The target is molybdenum cofactor biosynthesis protein B from Bacillales.

Target sequence: MAHGKEPNEIRIAILTVSDTRTEDNDTAGALIEHFAELAGLAVAGRGWVADDTGKIRNVVTALLADPEIDAVITTGGTGIAARDVTIEAIRPLLSKELDGFGELFRYLSFAEDVGTKAMLSRAAAGTAQGKVVFILPGSRGAVRLAMESLIIPEIRHIVAELRK

Starting minibinder: MEEFFEKQRRKAREFAKEVRAALKDAEETEDKAEREVKMFLIKFDIHNFNREARLATAQFFKELGEELQ

Backbone model:
């Protein structure tokens, strides 16, 4: 069996960025885990970190260093408020940005979810250390949209490209 | 049935030893930022352990139900 092309073992880390959410009340993170399980993706774990640039960067750096993790999916901190710093924390870690992810997310968000409020969403994706990072808003609607319409359909192909 | 649950108890004991060692290492880490990352990773690993245990238990009972049909 050819490694990287046929094995469907994709292990994801789920990181919720929030000053207030914990495992007990993190519905966005739980929904990411639910979609991953239904799609046959392995979940390496879930974590929680405050809306703090340094703390986010430090934990994402640690997750990227783990050879058992193929993708990191974050939720929260992508709006335009002063405490929405997830993009600023993670972007410096990325070697390539997947501009198309954010473009498609905002198009679908506009067309199918929140209309023009999609302008306020800074959802993004990129690569780092041979892995893909997806940075999602914290709402359940945004998580459903990103997981069902973008991440699940493409993550196996993206990871396969990274393993080349 | 007894073999499955004994295996799960053994896994939990070994994991608890790993967690205790990791907590001691984090407690001994002087740099606050580094200590916070270690604590994050400990909690991350605990969540993964609990998820894997849940899945193993679900699979066990699925197979038991198939044998009883």
């Amino acid at each position: 069996m050819a490694h990287g092309k046929e094995p469907n073992e994709i292990r994801i880390a789920i990181l919720t960025v929030s000053d207030t959410r914990t495992e007990d009340n993190d519905t966005a993170g739980a929904l990411i885990e639910h979609f991953a399980e239904l799609a046959g993706l392995a979940v390496a774990g879930r974590g929680w970190v405050a809306d703090d640039t340094g703390k986010i960067r430090n934990v994402v750096t640690a997750l990227l260093a783990d050879p058992e993790i193929d993708a990191v999916i974050t939720t929260g901190g992508t709006g335009i408020a002063a405490r929405d710093v997830t993009i600023e924390a993670i972007r410096p870690l990325l070697s390539k940005e997947l501009d198309g992810f954010g473009e498609l997310f905002r198009y679908l968000s506009f067309a199918e979810d929140v209309g023009t409020k999609a302008m306020l969403s800074r959802a993004a994706a990129g690569t780092a250390q041979g892995k893909v990072v997806f940075i999602l808003p914290g709402s359940r609607g945004a998580v459903r949209l990103a997981m069902e319409s973008l991440i699940i359909p493409e993550i196996r192909h993206i990871v396969a490209e990274l393993r080349k | 049935m007894e073999e499955f649950f004994e295996k799960q108890r053994r896994k939990a004991r070994e994991f608890a030893k790993e967690v205790r060692a990791a907590l001691k290492d984090a407690e001994e880490t002087e740099d606050k930022a580094e200590r916070e990352v270690k604590m994050f990773l400990i909690k991350f690993d605990i969540h993964n352990f609990n998820r894997e245990a849940r899945l193993a238990t679900a699979q066990f009972f699925k197979e038991l139900g198939e044998e009883l049909q």

All structures and binding outcomes here are computed predictions, not assay results.

The first design changes N to G at binder position 48, where the asparagine rests against target A44. One would expect this variant to bind more tightly than the starting design. The glycine only grazes target A44 and G45. Binder H47 loses contact with target E23 and W48, and binder R51 loses a hydrogen bond to the backbone of target V43. These losses don't explain the gain, though removing a side chain may relieve crowding. The G48 design becomes the baseline.

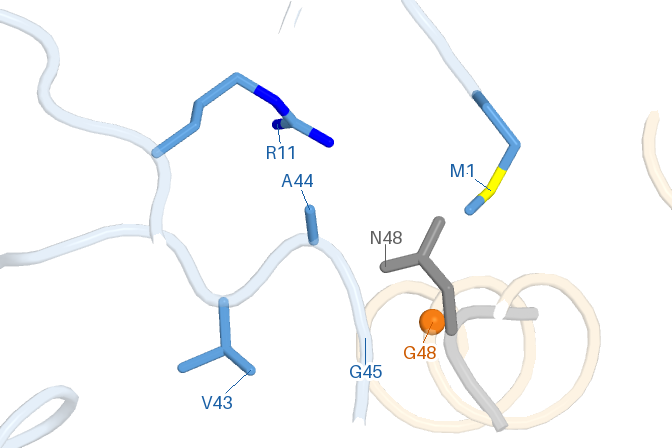
N to G at position 48 near target V43, A44 and G45, with the old residue gray, the new one orange and the target's residues blue. Dashes in these pictures mark polar contacts in a single prediction; the text counts only contacts that most of the models share.

Next come E to Y at position 36 and F to Y at position 40. Binder E36 brushes target K55, while F40 nestles among target L15, G47, W48, V59 and L63. Predicted binding comes out far weaker than for the baseline. No reliable bound arrangement emerges. A hydroxyl may suit that greasy patch poorly, but either mutation could be responsible.

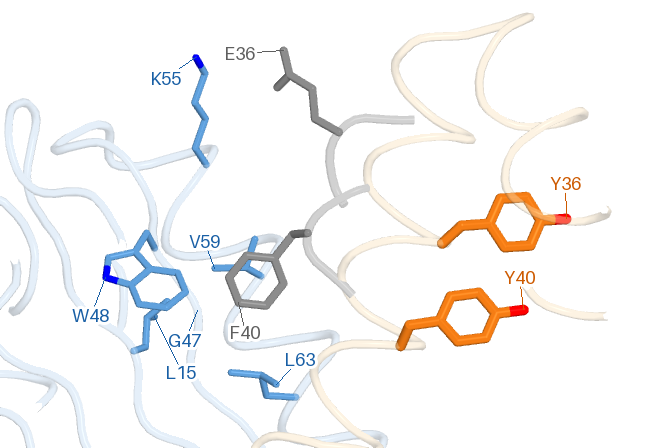
F to Y at position 40 and E to Y at position 36, overlaid on the baseline pose near target L15, W48, K55, V59 and L63.

K to D at position 7 and K to A at position 17 replace two lysines in the binder's first helix, neither in lasting contact with the target. They leave the modelled hold about as it was. The new residues make no steady contact either, which probably explains why.

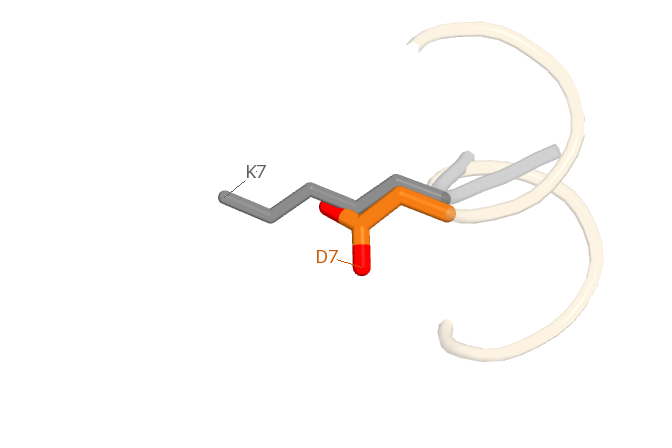
K to D at position 7, with no target residue near enough to draw.

Another design pairs F to V at position 40 with L to G at position 41. Binder F40 covers the patch around target L15, V59 and L63, and binder L41 leans on target A62. Computed binding is far down on the baseline, and the binder cannot be placed with confidence. Lost hydrophobic bulk and a helix loosened by glycine are both plausible causes.

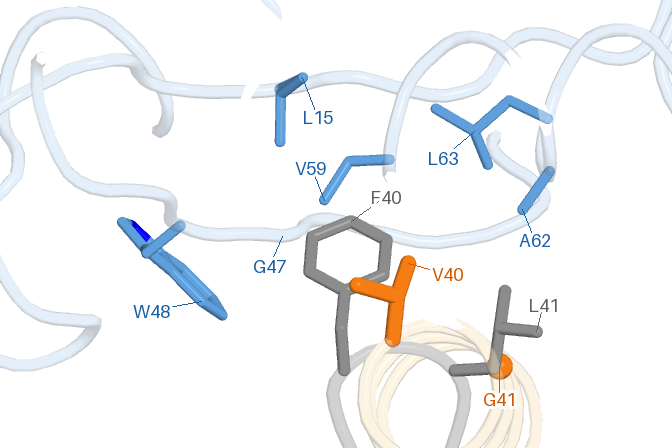
F to V at position 40 and L to G at position 41, with target L15, W48, V59, A62 and L63.

R to F at position 51 replaces an arginine that forms salt bridges with target E33 and E37 and touches V43. When it is introduced, the predicted complex is about as tight as before. The ring lies against target E33, E37, A42 and V43, binder H47 regains target E23 and W48, and binder L55 meets target E37. New packing seems to offset the lost salt bridges. The baseline keeps R51.

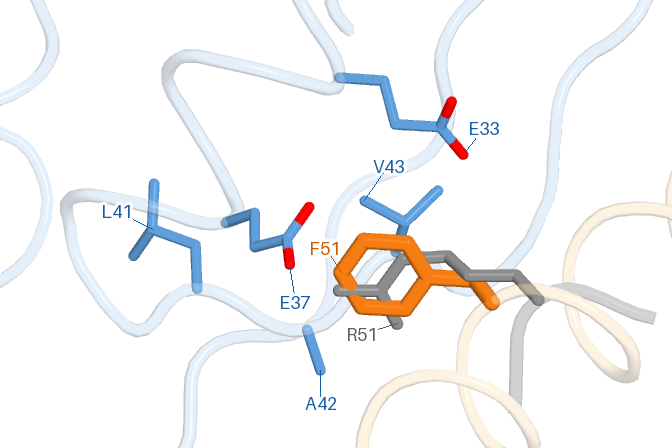
R to F at position 51, with target E33, E37, A42 and V43.

Now take G to I at position 48 with R to Y at position 54. The glycine skims target A44 and G45, and the arginine pairs with target E33 and E37. This variant's predicted affinity is far lower than the baseline's, with no trustworthy pose. Isoleucine may crowd the target, and tyrosine cannot form salt bridges, but the two effects can't be separated.

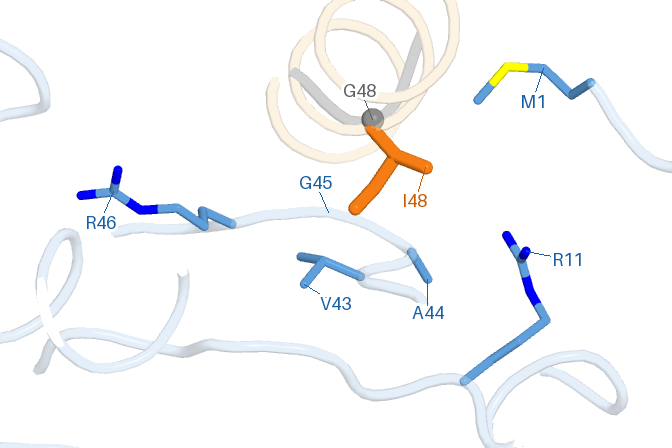
G to I at position 48, overlaid on the baseline pose near target V43, A44, G45 and R46.

F to W at position 44 enlarges a ring that contacts target A13, A44, G45, R46, L63 and I69. One would expect this variant to bind more weakly than the baseline. Tryptophan picks up target G47 but gives up A44 and I69, while binder H47 gains a hydrogen bond to target E23 and contact with W48. The site probably fits the smaller ring better.

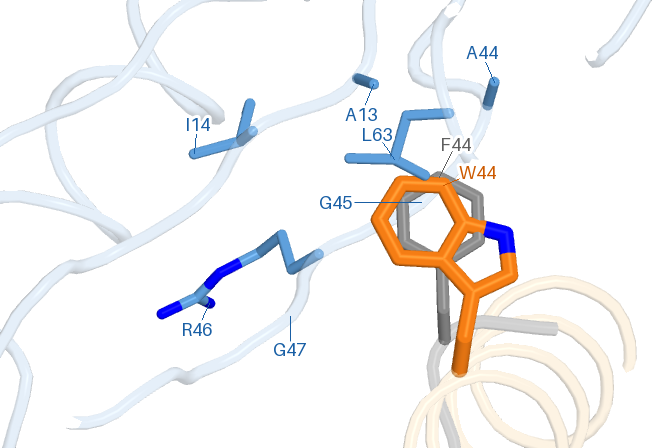
F to W at position 44, with target A13, A44, G45, R46, G47 and L63.

The next mutations are E to Q at position 36 and F to I at position 49. Binder E36 only just reaches target K55, and F49 has no steady partner on the target. Modelled binding comes out far weaker than for the baseline. Q36 still grazes target K55, and I49 now touches target H3. The contacts don't account for so large a drop.

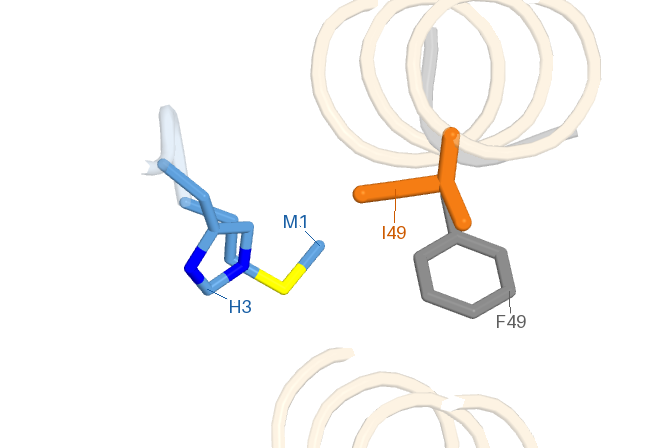
F to I at position 49, with target M1 and H3.

F to Y at position 40 is now combined with R to G at position 51, altering the ring on the target's L15 patch and the arginine paired with target E33 and E37. Together they leave the predicted hold much looser. Y40 keeps the same neighbours, G51 makes no steady contact, and binder H47 gains a hydrogen bond to target E33 and contact with G45. The cost could come from burying a hydroxyl, emptying position 51, or both.

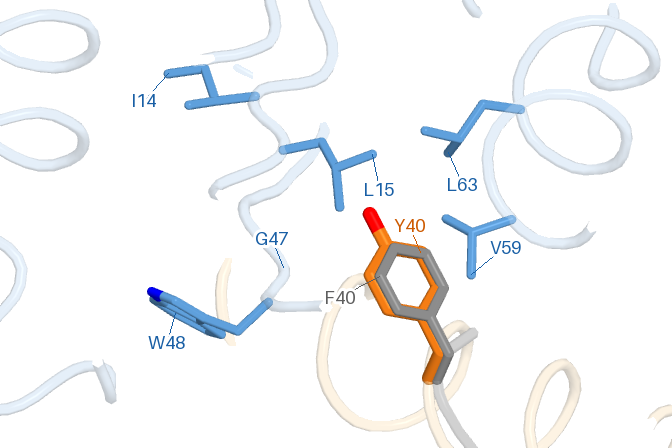
F to Y at position 40, with target L15, G47, W48, V59 and L63.

D to N at position 45 neutralizes a side chain that lightly brushes target M1. Computed binding is essentially flat against the baseline. Asparagine makes the same glancing contact, so this charge seems to matter little.

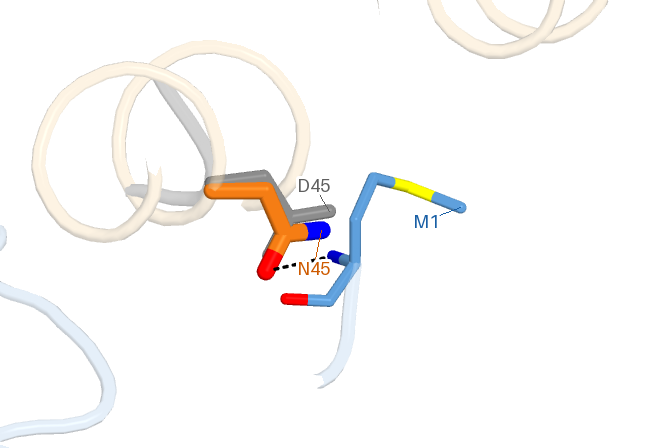
D to N at position 45, with target M1.

R to E at position 51 reverses the charge that pairs with target E33 and E37. When it is introduced, the modelled complex is far weaker. The binder finds no convincing placement, most likely because the new carboxylate repels those glutamates.

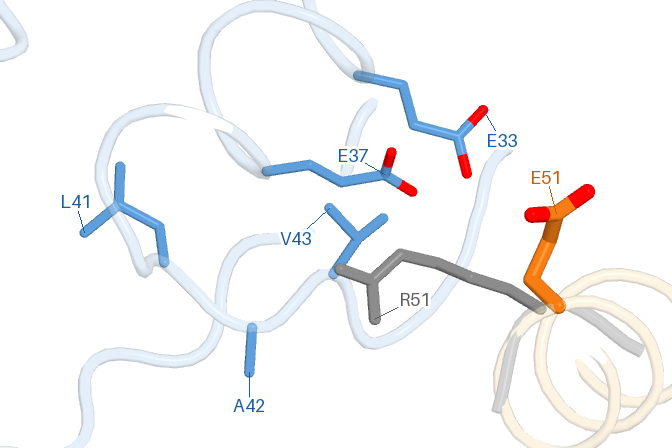
R to E at position 51, overlaid on the baseline pose near target E33, E37, A42 and V43.

L to K at position 41 comes with F to W at position 44. The leucine sits on target A62, and the phenylalanine on the patch around target A13, L63 and I69. Predicted affinity is lower than the baseline's. K41 scarcely reaches target A62, and binder R51 loses target V43. W44 keeps the old contacts and adds target G47, and binder H47 again engages target E23 and W48. Tryptophan alone also fares worse, so the lysine's share is unclear.

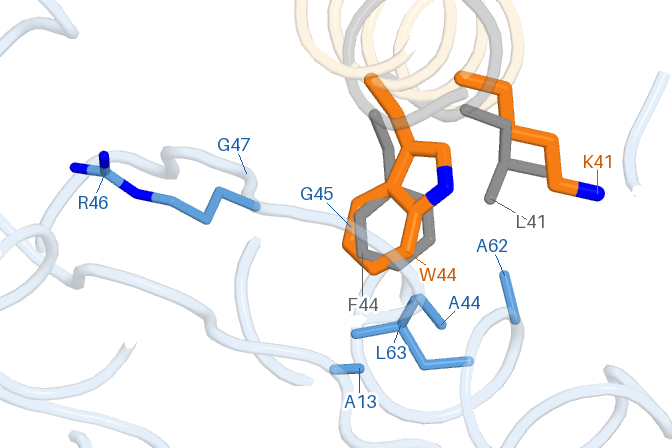
F to W at position 44 and L to K at position 41, with target A13, G45, R46, A62 and L63.

R to F at position 51 returns alongside K to R at position 62. Binder R51 bridges to target E33 and E37, while K62 has no regular target contact. One would expect this design to bind about as tightly as the baseline. F51 packs as before, and binder H47 hydrogen bonds to target E23. R62 finds no partner, so it apparently adds nothing.

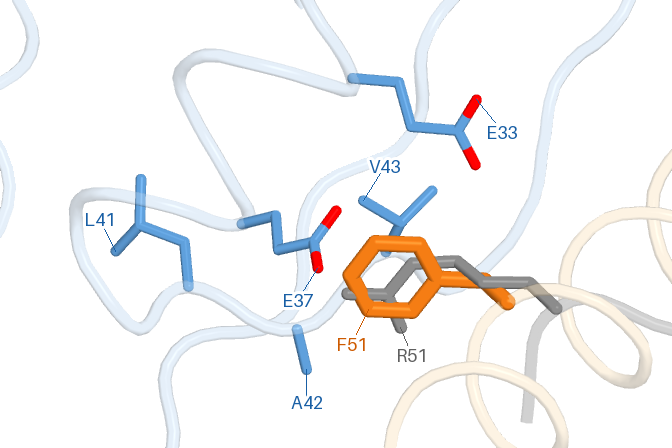
R to F at position 51, beside target E33, E37, A42 and V43.

Another pairing is R to F at position 51 with A to K at position 58. The arginine engages target E33, E37 and V43, and the alanine has no steady target contact. Predicted binding comes out stronger than for the baseline. K58 forms a salt bridge with target E37, F51 covers target E33, E37, A42 and V43, and binder H47 engages target E23 and W48. Since F51 alone is neutral, the lysine probably supplies the gain, restoring a charge pair while the ring provides packing. Both mutations join G48 in the baseline.

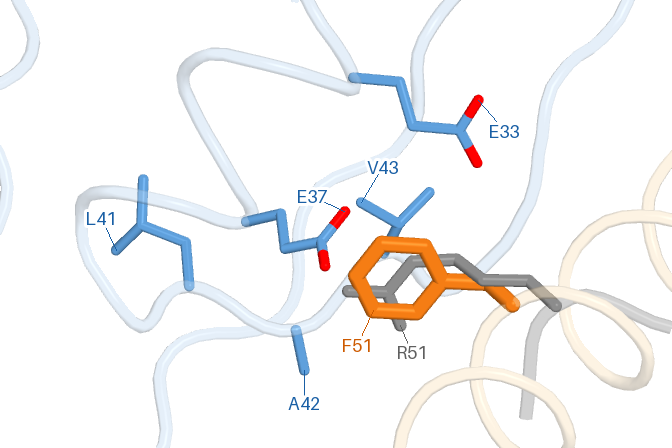
R to F at position 51, among target E33, E37, A42 and V43.

H to W at position 47 replaces a histidine that hydrogen bonds to target E23 and lies against R46 and W48. It leaves the computed hold looser than in the new baseline. Tryptophan keeps the hydrogen bond and spreads onto target E33, V43 and G45, but binder F40 loses target W48. The bulkier ring may disturb the neighbouring fit.

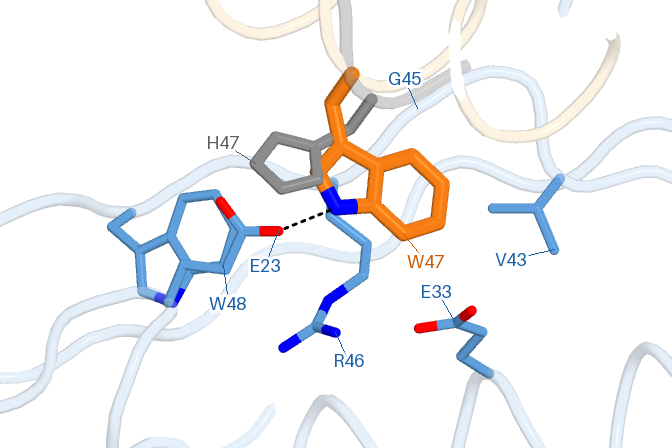
H to W at position 47, with target E23, E33, V43, G45, R46 and W48.

K to A at position 17, now on its own, removes a lysine with no lasting target contact. Predicted binding is about level with the baseline. Alanine also stays off the target, which likely explains the result, and K17 is retained.

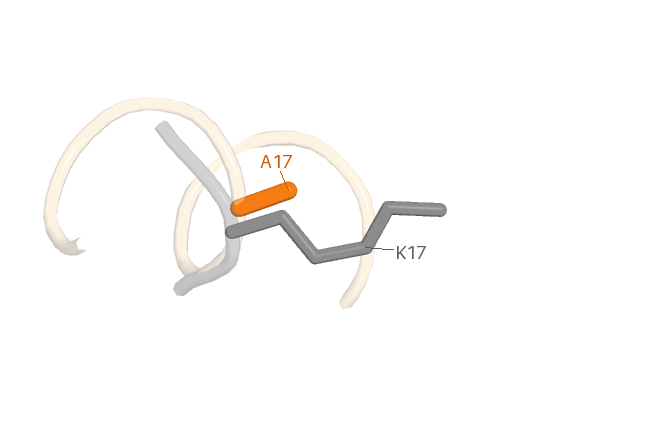
K to A at position 17, with no target residue close enough to show.

The best design overall carries N to G at position 48, R to F at position 51 and A to K at position 58. It has a confidently modelled interface and is predicted to bind far better than the start.

Final sequence: MEEFFEKQRRKAREFAKEVRAALKDAEETEDKAEREVKMFLIKFDIHGFNFEARLATKQFFKELGEELQ

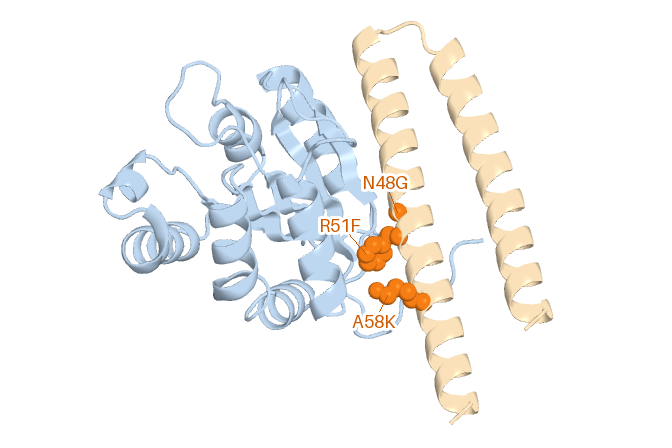
The final complex, with the target pale blue, the binder pale orange and the side chains that differ from the start as orange spheres.

The predictions favor a binder whose second helix joins hydrophobic packing to positive charge. Phenylalanines at binder positions 40 and 44 cover target A13, L15, V59, L63 and I69, flanked by binder V37 on target N58 and binder L41 on target A62. Histidine is preferred to tryptophan at position 47, beside target E23, and glycine to asparagine at position 48, opposite target A44 and G45. For the target's acidic E33 and E37, the favored combination is phenylalanine at binder position 51, arginine at 54 and lysine at 58.

The predictions argue against tryptophan at binder position 44 or 47, and strongly against glutamate at 51. Designs that alter binder E36, F40, L41, F49 or R54, or place isoleucine at 48 or glycine at 51, also fare worse, though those mutations appear only in pairs. The mutations tried at positions 7, 17, 45 and 62 make little predicted difference.